# Mutating a minibinder against a Flavobacterium IPExxxVDY family protein

The starting design was a 63-residue minibinder that lay with its first helix against an IPExxxVDY family protein from Flavobacterium. All structures and binding outcomes described here were computed, not measured.

Target sequence: MMLHKLQFDDFDEPVFHAFAIHTTIEPYRLSFFLNEKLQIHLKPNDKGFEAVFKKEIRTFTGYSYHNEDTDEIFDLVKNSQTFIETLKPAANSLFNDSIEWRSAKMYLVPEFKKADYILRIENAAQAPEELAEKIKTIPTTTFVQLLNVDELKSKNNLIFY

Starting design: GREETIRRLEETIDILYDVWFYNYRAIKRGKLSKEEEAEARRNKELVDEIQDVLNAMLAEAKA

Backbone model:
């Protein structure tokens, strides 16, 4: 019986800003413009970004950059992704098995389903208003909104490891 | 009543998810000893087992 010994407030919570980005361009092009406007070096994150949905772990794709001089971390992550899973029972796989496939579209931040990407910036050296101003200069049809992370029910989806 | 039983079961399931998630985060931070990690994994498994029972009870109450 160890459940009541867990201390949910013992974790150091990262300090981060999150922006919802709506755009028609592909993630590699968005990352190129963000690199130019923010003077950073986003690269594909091979490990991906894990989020938990009812104890199921889903890995979203995106880009990341860690500035080791400032400890700033930039993560550009798709806000929605379709996942395919099998519903196969483990015990009877020979010839009676039908493999059922289920697809589910999941959102990193379901409060803002219209957002195509989430840009998360940990330990930002610049004020979020200043960052938003720079992101708005991207020459595509891009809408940017600073999220109030403390009010997001999905805030745990934006804590990456 | 029936609706109160359903509400209490749902609240308990939600509380147990918080326990599961706490242990998931502890493992992912990567700062646990081998013994602490084993305990965190056991805690996650215990939550799974209890929630399975509670979900069965919830389904019965809603039937």
């Amino acid at each position: 019986m160890m459940l009541h010994k867990l201390q949910f407030d013992d974790f150091d919570e990262p300090v981060f800003h999150a922006f919802a980005i709506h755009t028609t361009i592909e993630p590699y092009r968005l990352s190129f413009f963000l690199n130019e406007k923010l003077q950073i070096h986003l690269k594909p994150n091979d490990k991906g970004f894990e989020a938990v949905f009812k104890k199921e772990i889903r890995t979203f794709t995106g880009y990341s950059y860690h500035n080791e001089d400032t400890d700033e971390i930039f993560d550009l992550v798709k806000n929605s992704q379709t996942f395919i899973e099998t519903l196969k029972p483990a015990a009877n796989s020979l010839f009676n098995d039908s493999i059922e496939w289920r697809s589910a579209k999941m959102y990193l931040v379901p409060e803002f389903k219209k957002a195509d990407y989430i840009l998360r910036i940990e330990n930002a050296a610049q004020a979020p208003e200043e960052l938003a101003e720079k992101i708005k200069t991207i020459p595509t049809t891009t809408f940017v909104q600073l999220l109030n992370v403390d009010e997001l029910k999905s805030k745990n989806n934006l804590i990456f490891y | 009543g029936r609706e109160e039983t359903i509400r209490r079961l749902e609240e308990t399931i939600d509380i147990l998810y918080d326990v599961w998630f706490y242990n998931y985060r502890a493992i992912k931070r990567g700062k646990l000893s081998k013994e602490e990690e084993a305990e965190a994994r056991r805690n996650k498994e215990l939550v799974d087992e209890i929630q399975d029972v509670l979900n069965a009870m919830l389904a019965e109450a809603k039937a």

On binder helix 1, Asp18, Val19, Tyr22, Arg25, Ala26 and Arg29 met a target loop bearing Leu6, Phe8 and Phe11. Tyr17, Trp20, Phe21 and Tyr24 covered the region around target Val52, Lys54, Lys55 and Ile57, while Lys28 paired with target Glu50. From helix 2, Asp48 and Gln51 reached target Lys55.

Each mutant was built from and compared with the reference, meaning the best design up to that point.

## 1. R29E

Binder Arg29, on helix 1, lay against target Phe11 and Tyr161. Under R29E, predicted affinity held steady, and the reference stayed. Glutamate touched the same rings, and binder Arg25 picked up target Ile159. The tolerated charge reversal suggested that the side chain's carbon stem mattered more here than its tip.

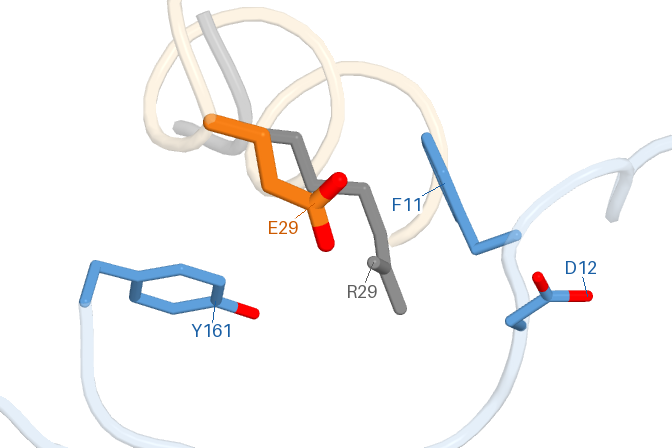
R29E near target Phe11, Asp12 and Tyr161, with the old side chain gray, the new one orange and target residues blue. Here and below, any dashes link polar atoms that lie close in one sampled model; some don't hold up in repeat predictions, and the text doesn't count them.

## 2. V19I

Binder Val19 sat against target Leu6 and Phe8. Binding was modelled for V19I, which neither helped nor hurt and was not kept. Isoleucine retained Leu6 but lost Phe8, and binder Ala26 and Arg29 left target Phe11. The contacts did not explain why these losses cost so little.

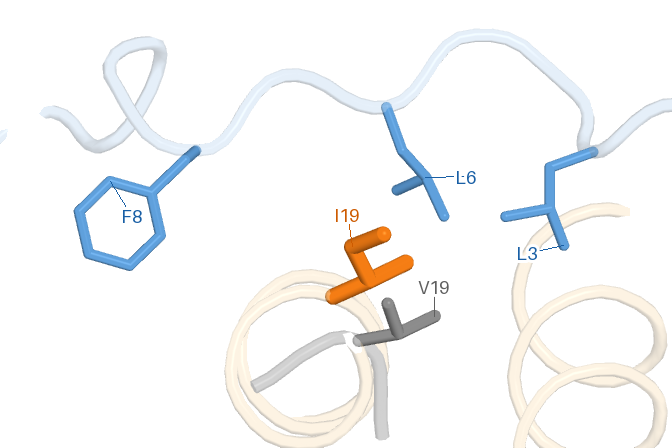
V19I beside target Leu3, Leu6 and Phe8.

## 3. D18L/R29Y

Binder Asp18 touched target Phe8, and Arg29 touched target Phe11 and Tyr161. After D18L/R29Y, predicted affinity was lower, and the pair was dropped. The mutant could not be placed reliably on the target. Both new residues could in principle suit aromatic neighbors, and the loss could not be assigned to either.

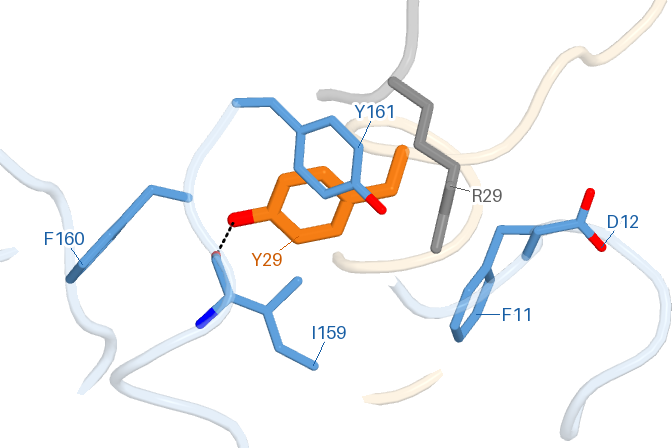
R29Y with target Phe11, Ile159 and Tyr161.

## 4. Y17W/D18N

Binder Tyr17 rested on target Lys54 and Lys55, and its neighbor Asp18 on target Phe8. The Y17W/D18N mutations compromised predicted affinity and were discarded. Again the binding geometry was uncertain. Both failed pairs had removed Asp18, but with a second mutation in each, the larger ring could equally have been responsible here.

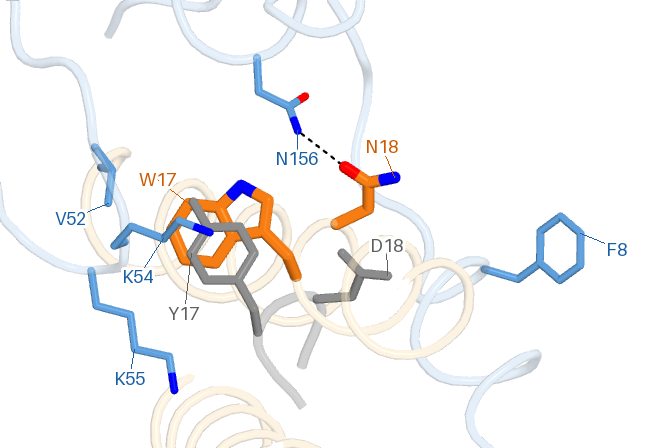
Y17W/D18N near target Phe8, Lys54 and Lys55.

## 5. N43M

Binder Asn43, on helix 2, had no consistent contact with the target. The modelled interaction was essentially unaffected by N43M, so the reference stood. Methionine made no lasting contact either, and its added hydrophobic surface apparently went unused.

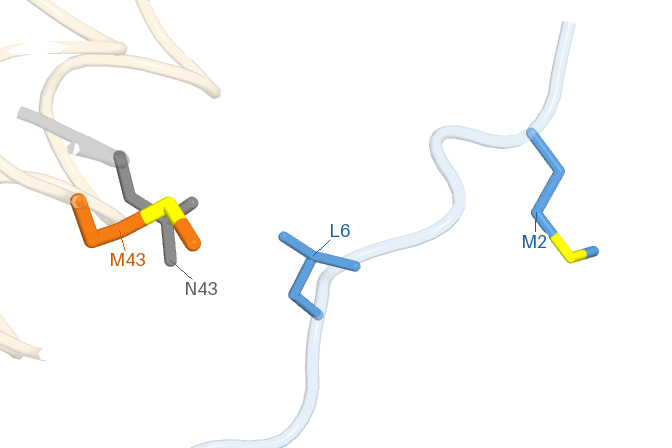
N43M with target Met2 and Leu6.

## 6. F21T

Binder Phe21, in the contact face of helix 1, touched target Val52 and Asn156. The F21T mutant was predicted to bind better and became the reference. Threonine kept Val52 and gave up Asn156, while binder Ala26 and Glu36 gained target Phe8. A small branched side chain was evidently enough against the valine, and removing the ring may have let the partners settle together more comfortably.

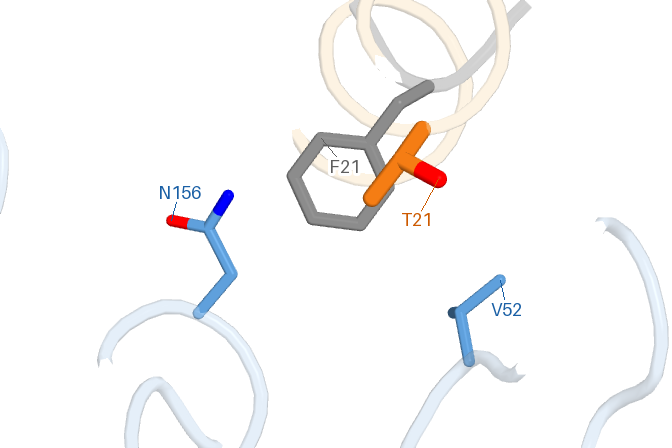
F21T beside target Val52 and Asn156.

## 7. N23R

Binder Asn23 only grazed target Leu6. Under N23R, predicted affinity went down, and the mutation was dropped. Arginine found no stable partner, and the binder moved. Its Asp14 formed a salt bridge with target Lys54 and its Lys44 reached target Lys55, but Trp20 left target Val52 and Lys55, and Ala26 left target Phe8. A long, charged residue may have fitted poorly beside the hydrophobic loop.

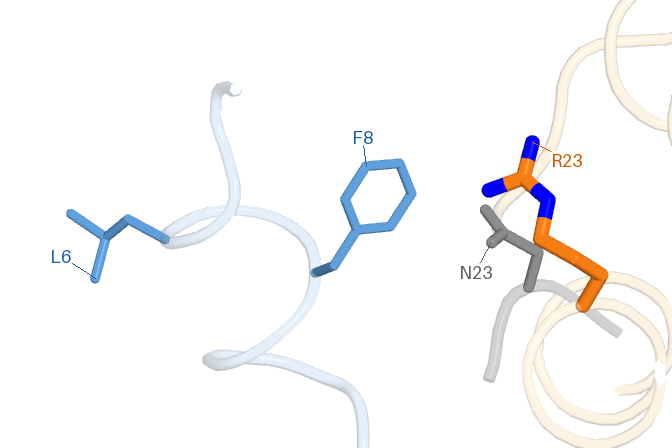
N23R near target Leu6 and Phe8.

## 8. Y17E/E36D

Binder Tyr17 lay on target Lys54 and Lys55, and Glu36, on helix 2, touched target Phe8. Binding was modelled for Y17E/E36D, which hurt it, so the reference was unchanged.

Both new residues kept the old partners, and Glu17 added a hydrogen bond to the target Lys55 backbone. Binder Tyr22 also bonded to the target Leu6 backbone, and Glu39 reached target His4. These gains did not account for the decline. A ring may cover lysine stems better than glutamate does, though the shortening at position 36 could also have contributed.

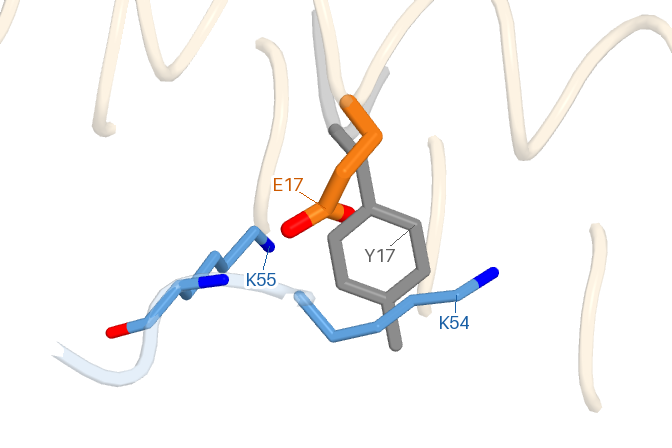
Y17E beside target Lys54 and Lys55.

## 9. K62E

Binder Lys62, at the far end of helix 2, did not engage the target. After K62E, predicted affinity was higher, and this mutant became the reference, carrying F21T with it.

Glu62 also stayed clear of the target, but the binder repositioned. Its Asp14 paired with target Lys54, and its Arg29 and Lys44 hydrogen-bonded to the backbones of target Tyr161 and Lys55, respectively. Binder Trp20 lost target Val52 and Lys55, and Ala26 lost target Phe8. Much the same exchange had accompanied the decline with N23R, so it offered little explanation. An indirect effect of overall charge was possible.

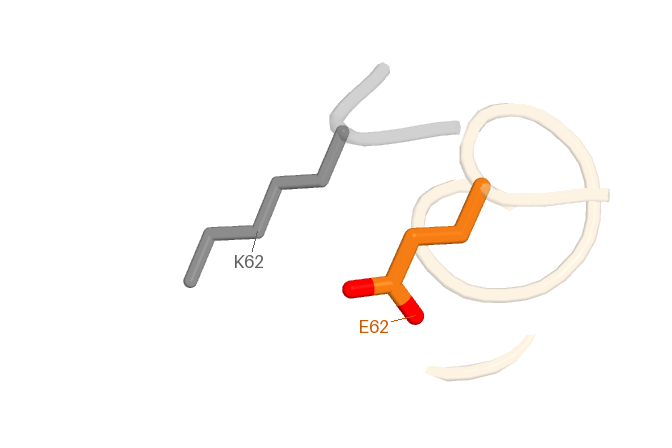
K62E, with the old binder laid onto the new pose and no target residue close enough to draw.

## 10. R25K/N55K

In the reference, binder Arg25 hydrogen-bonded to target Asn156 and leaned on Ile159, while binder Asn55 on helix 2 made no regular contact. The R25K/N55K mutations greatly boosted predicted affinity, and both joined F21T and K62E in the new reference.

Binder Lys25 hydrogen-bonded to the backbones of target Glu50, Asn156 and Ile159 and lay against Ile159 and Tyr161. The binder's new Lys55 remained without a partner. As the binder shifted, Trp20 regained target Val52 and Lys55, Tyr22 bonded to target Glu13, and the polar links gained with K62E disappeared. Lysine's compact ammonium group probably suited a cluster of backbone carbonyls, although this mutant alone could not separate the two mutations.

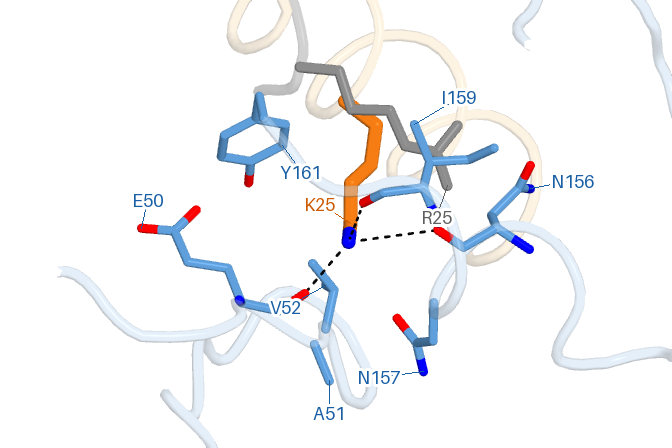
R25K among target Glu50, Asn156, Ile159 and Tyr161.

## 11. A40F

Binder Ala40, on helix 2, sat against target Phe11. The predicted interaction suffered badly with A40F, which was rejected. Phenylalanine only brushed target Leu6, and the binder was displaced: Tyr22 lost target Phe11, and Lys25 and Lys28 lost their packing with target Tyr161. Alanine had probably left room for the target's ring, which a second ring crowded out.

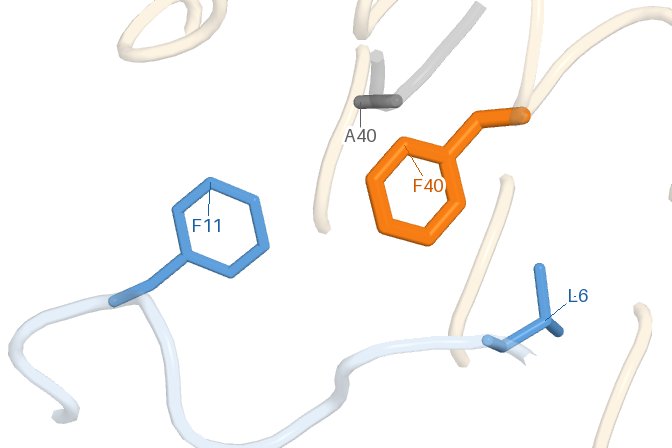
A40F near target Leu6 and Phe11.

## 12. K28P/A40Y

Binder Lys28 formed a salt bridge with target Glu50 and touched Tyr161, while Ala40 met target Phe11. The K28P/A40Y mutant was predicted to bind far worse and was dropped. No trustworthy complex emerged. Tyrosine plausibly repeated the crowding suspected with A40F, while proline removed a positive charge and could have distorted helix 1. Their shares were not resolved.

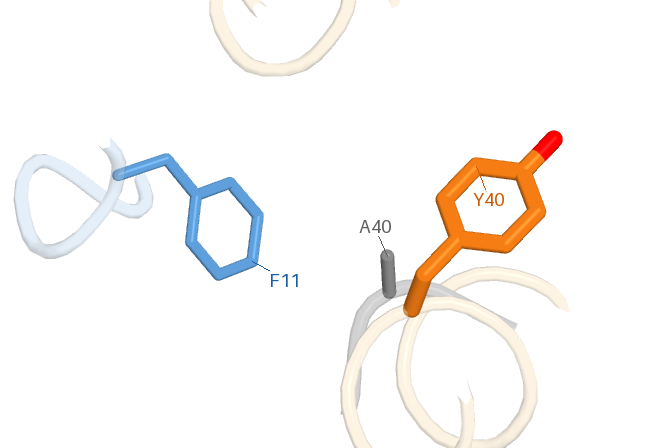
A40Y near target Phe11, with the mutant laid onto the earlier design's pose.

## 13. W20E

Binder Trp20 covered target Val52 and Lys55. Under W20E, predicted affinity fell sharply, and tryptophan was retained. Glutamate made a salt bridge with target Lys55 but left Val52. Binder Gln51 lost its hydrogen bond to that lysine, while Tyr22 gained target Gln7. An ion pair seemed a poor substitute for broad nonpolar cover, perhaps because binder Asp48 already answered the lysine's charge.

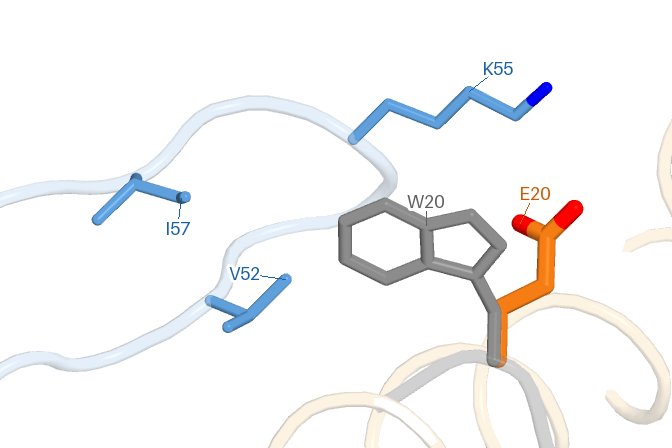
W20E with target Val52, Lys55 and Ile57.

## 14. K25R

Binder Lys25 linked the backbones of target Glu50, Asn156 and Ile159 and touched Ile159 and Tyr161. Binding was modelled for the reversion K25R, which hurt it severely, so lysine stayed.

Arginine still bonded to Asn156 and Ile159 but lost Glu50 and Tyr161. The binder shifted, gaining contacts with target Leu3, Phe8 and Asn156 while Tyr22 lost target Glu13, Ala26 lost Phe11 and Lys28 lost Tyr161. Because N55K was still present, this mutant pointed to Lys25 as essential to the gain in mutant 10. The broad, flat guanidinium group probably could not fit the site as lysine's tip did.

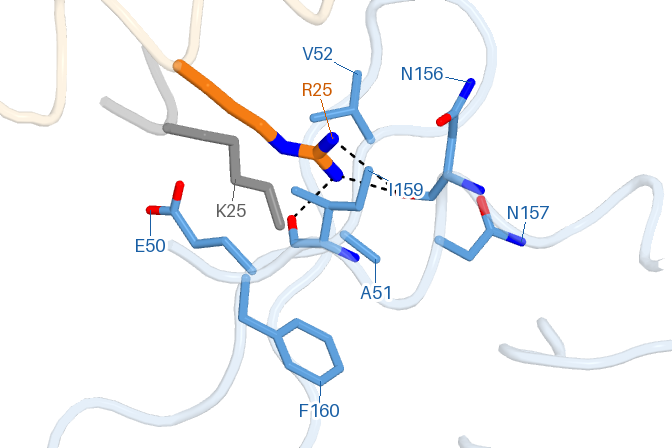
K25R among target Glu50, Asn156 and Ile159.

## 15. Y17P

Binder Tyr17 still lay along target Lys54 and Lys55. After Y17P, predicted affinity was much lower, and the reference stood. Proline scarcely reached Lys54. The binder gained contacts with target Leu3, Gln7 and Phe8, but Tyr22 lost target Glu13, Ala40 lost Phe11 and Asn43 lost Phe8. Proline likely both uncovered the lysines and disturbed the helix, since it lacks a backbone NH.

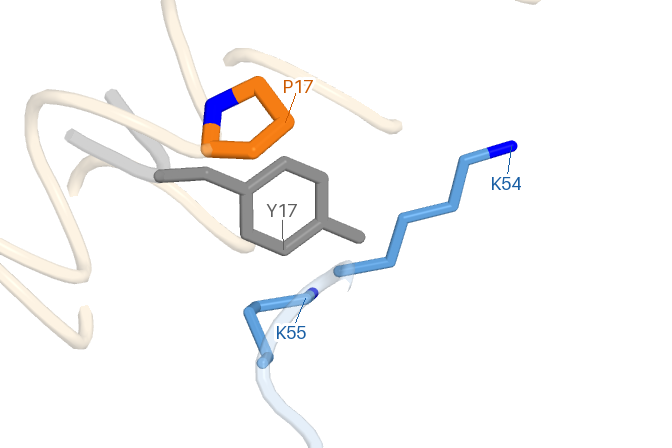
Y17P beside target Lys54 and Lys55.

## 16. E11N

Binder Glu11, early in helix 1, made only glancing contact with target Met1. The E11N mutation left predicted affinity about the same and was not adopted. Asparagine had no regular partner, and binder Asn43 lost target Phe8. Both contacts appeared to be peripheral.

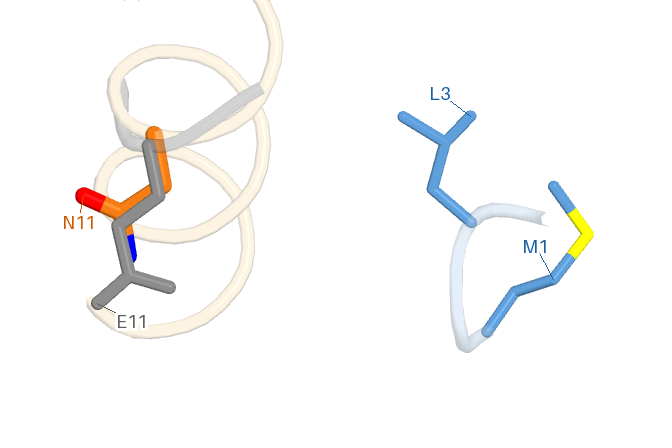
E11N near target Met1 and Leu3.

## 17. N43Q

In this reference, binder Asn43 touched target Phe8. The modelled interaction was largely unaffected by N43Q, and the reference remained. The longer glutamine touched target Leu6 and Gln7 instead and hydrogen-bonded to the Gln7 backbone. As with N43M, the position seemed permissive, with one edge contact replacing another.

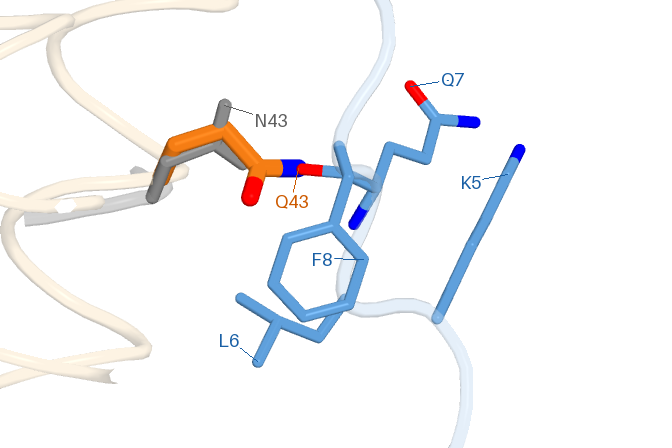
N43Q with target Leu6, Gln7 and Phe8.

## The best design and what the target wants

The best design was mutant 10, carrying F21T/R25K/N55K/K62E. It was predicted to bind far better than the start, with a confidently modelled interface.

Final sequence: GREETIRRLEETIDILYDVWTYNYKAIKRGKLSKEEEAEARRNKELVDEIQDVLKAMLAEAEA

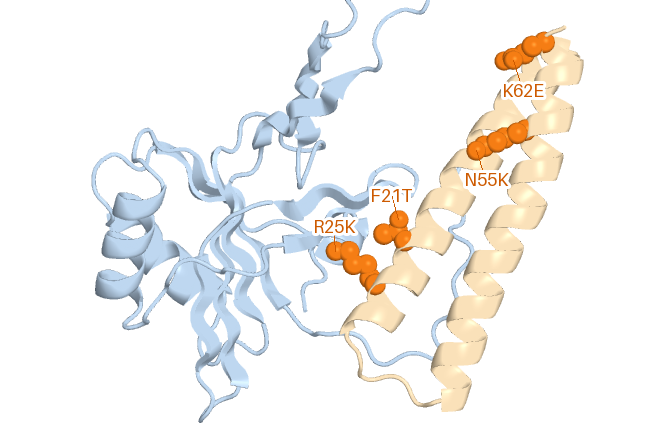
The final complex, with the target pale blue, the binder pale orange and side chains that differ from the start as orange spheres.

The predictions most clearly favored lysine at binder position 25, tying the backbone of target Glu50 to that of Asn156 and Ile159. Even arginine was a poor replacement. They also favored tryptophan at 20 over target Val52 and Lys55, threonine over phenylalanine at 21, and tyrosine at 17 along target Lys54 and Lys55, although only proline was tried there alone. Position 40 did best with its small alanine against target Phe11.

Binder Tyr22 bonded to target Glu13, Tyr24 and Lys28 held target Glu50, and Asp48 and Gln51 held target Lys55, but none was tested alone. Binder positions 11, 19, 29 and 43 tolerated the single mutations tried, and glutamate at 62 was favored without a clear structural reason.

The predictions argued against rings at binder position 40, arginine at 23, proline in the contact helix, and trading aromatic cover of the target's lysines for an acidic side chain.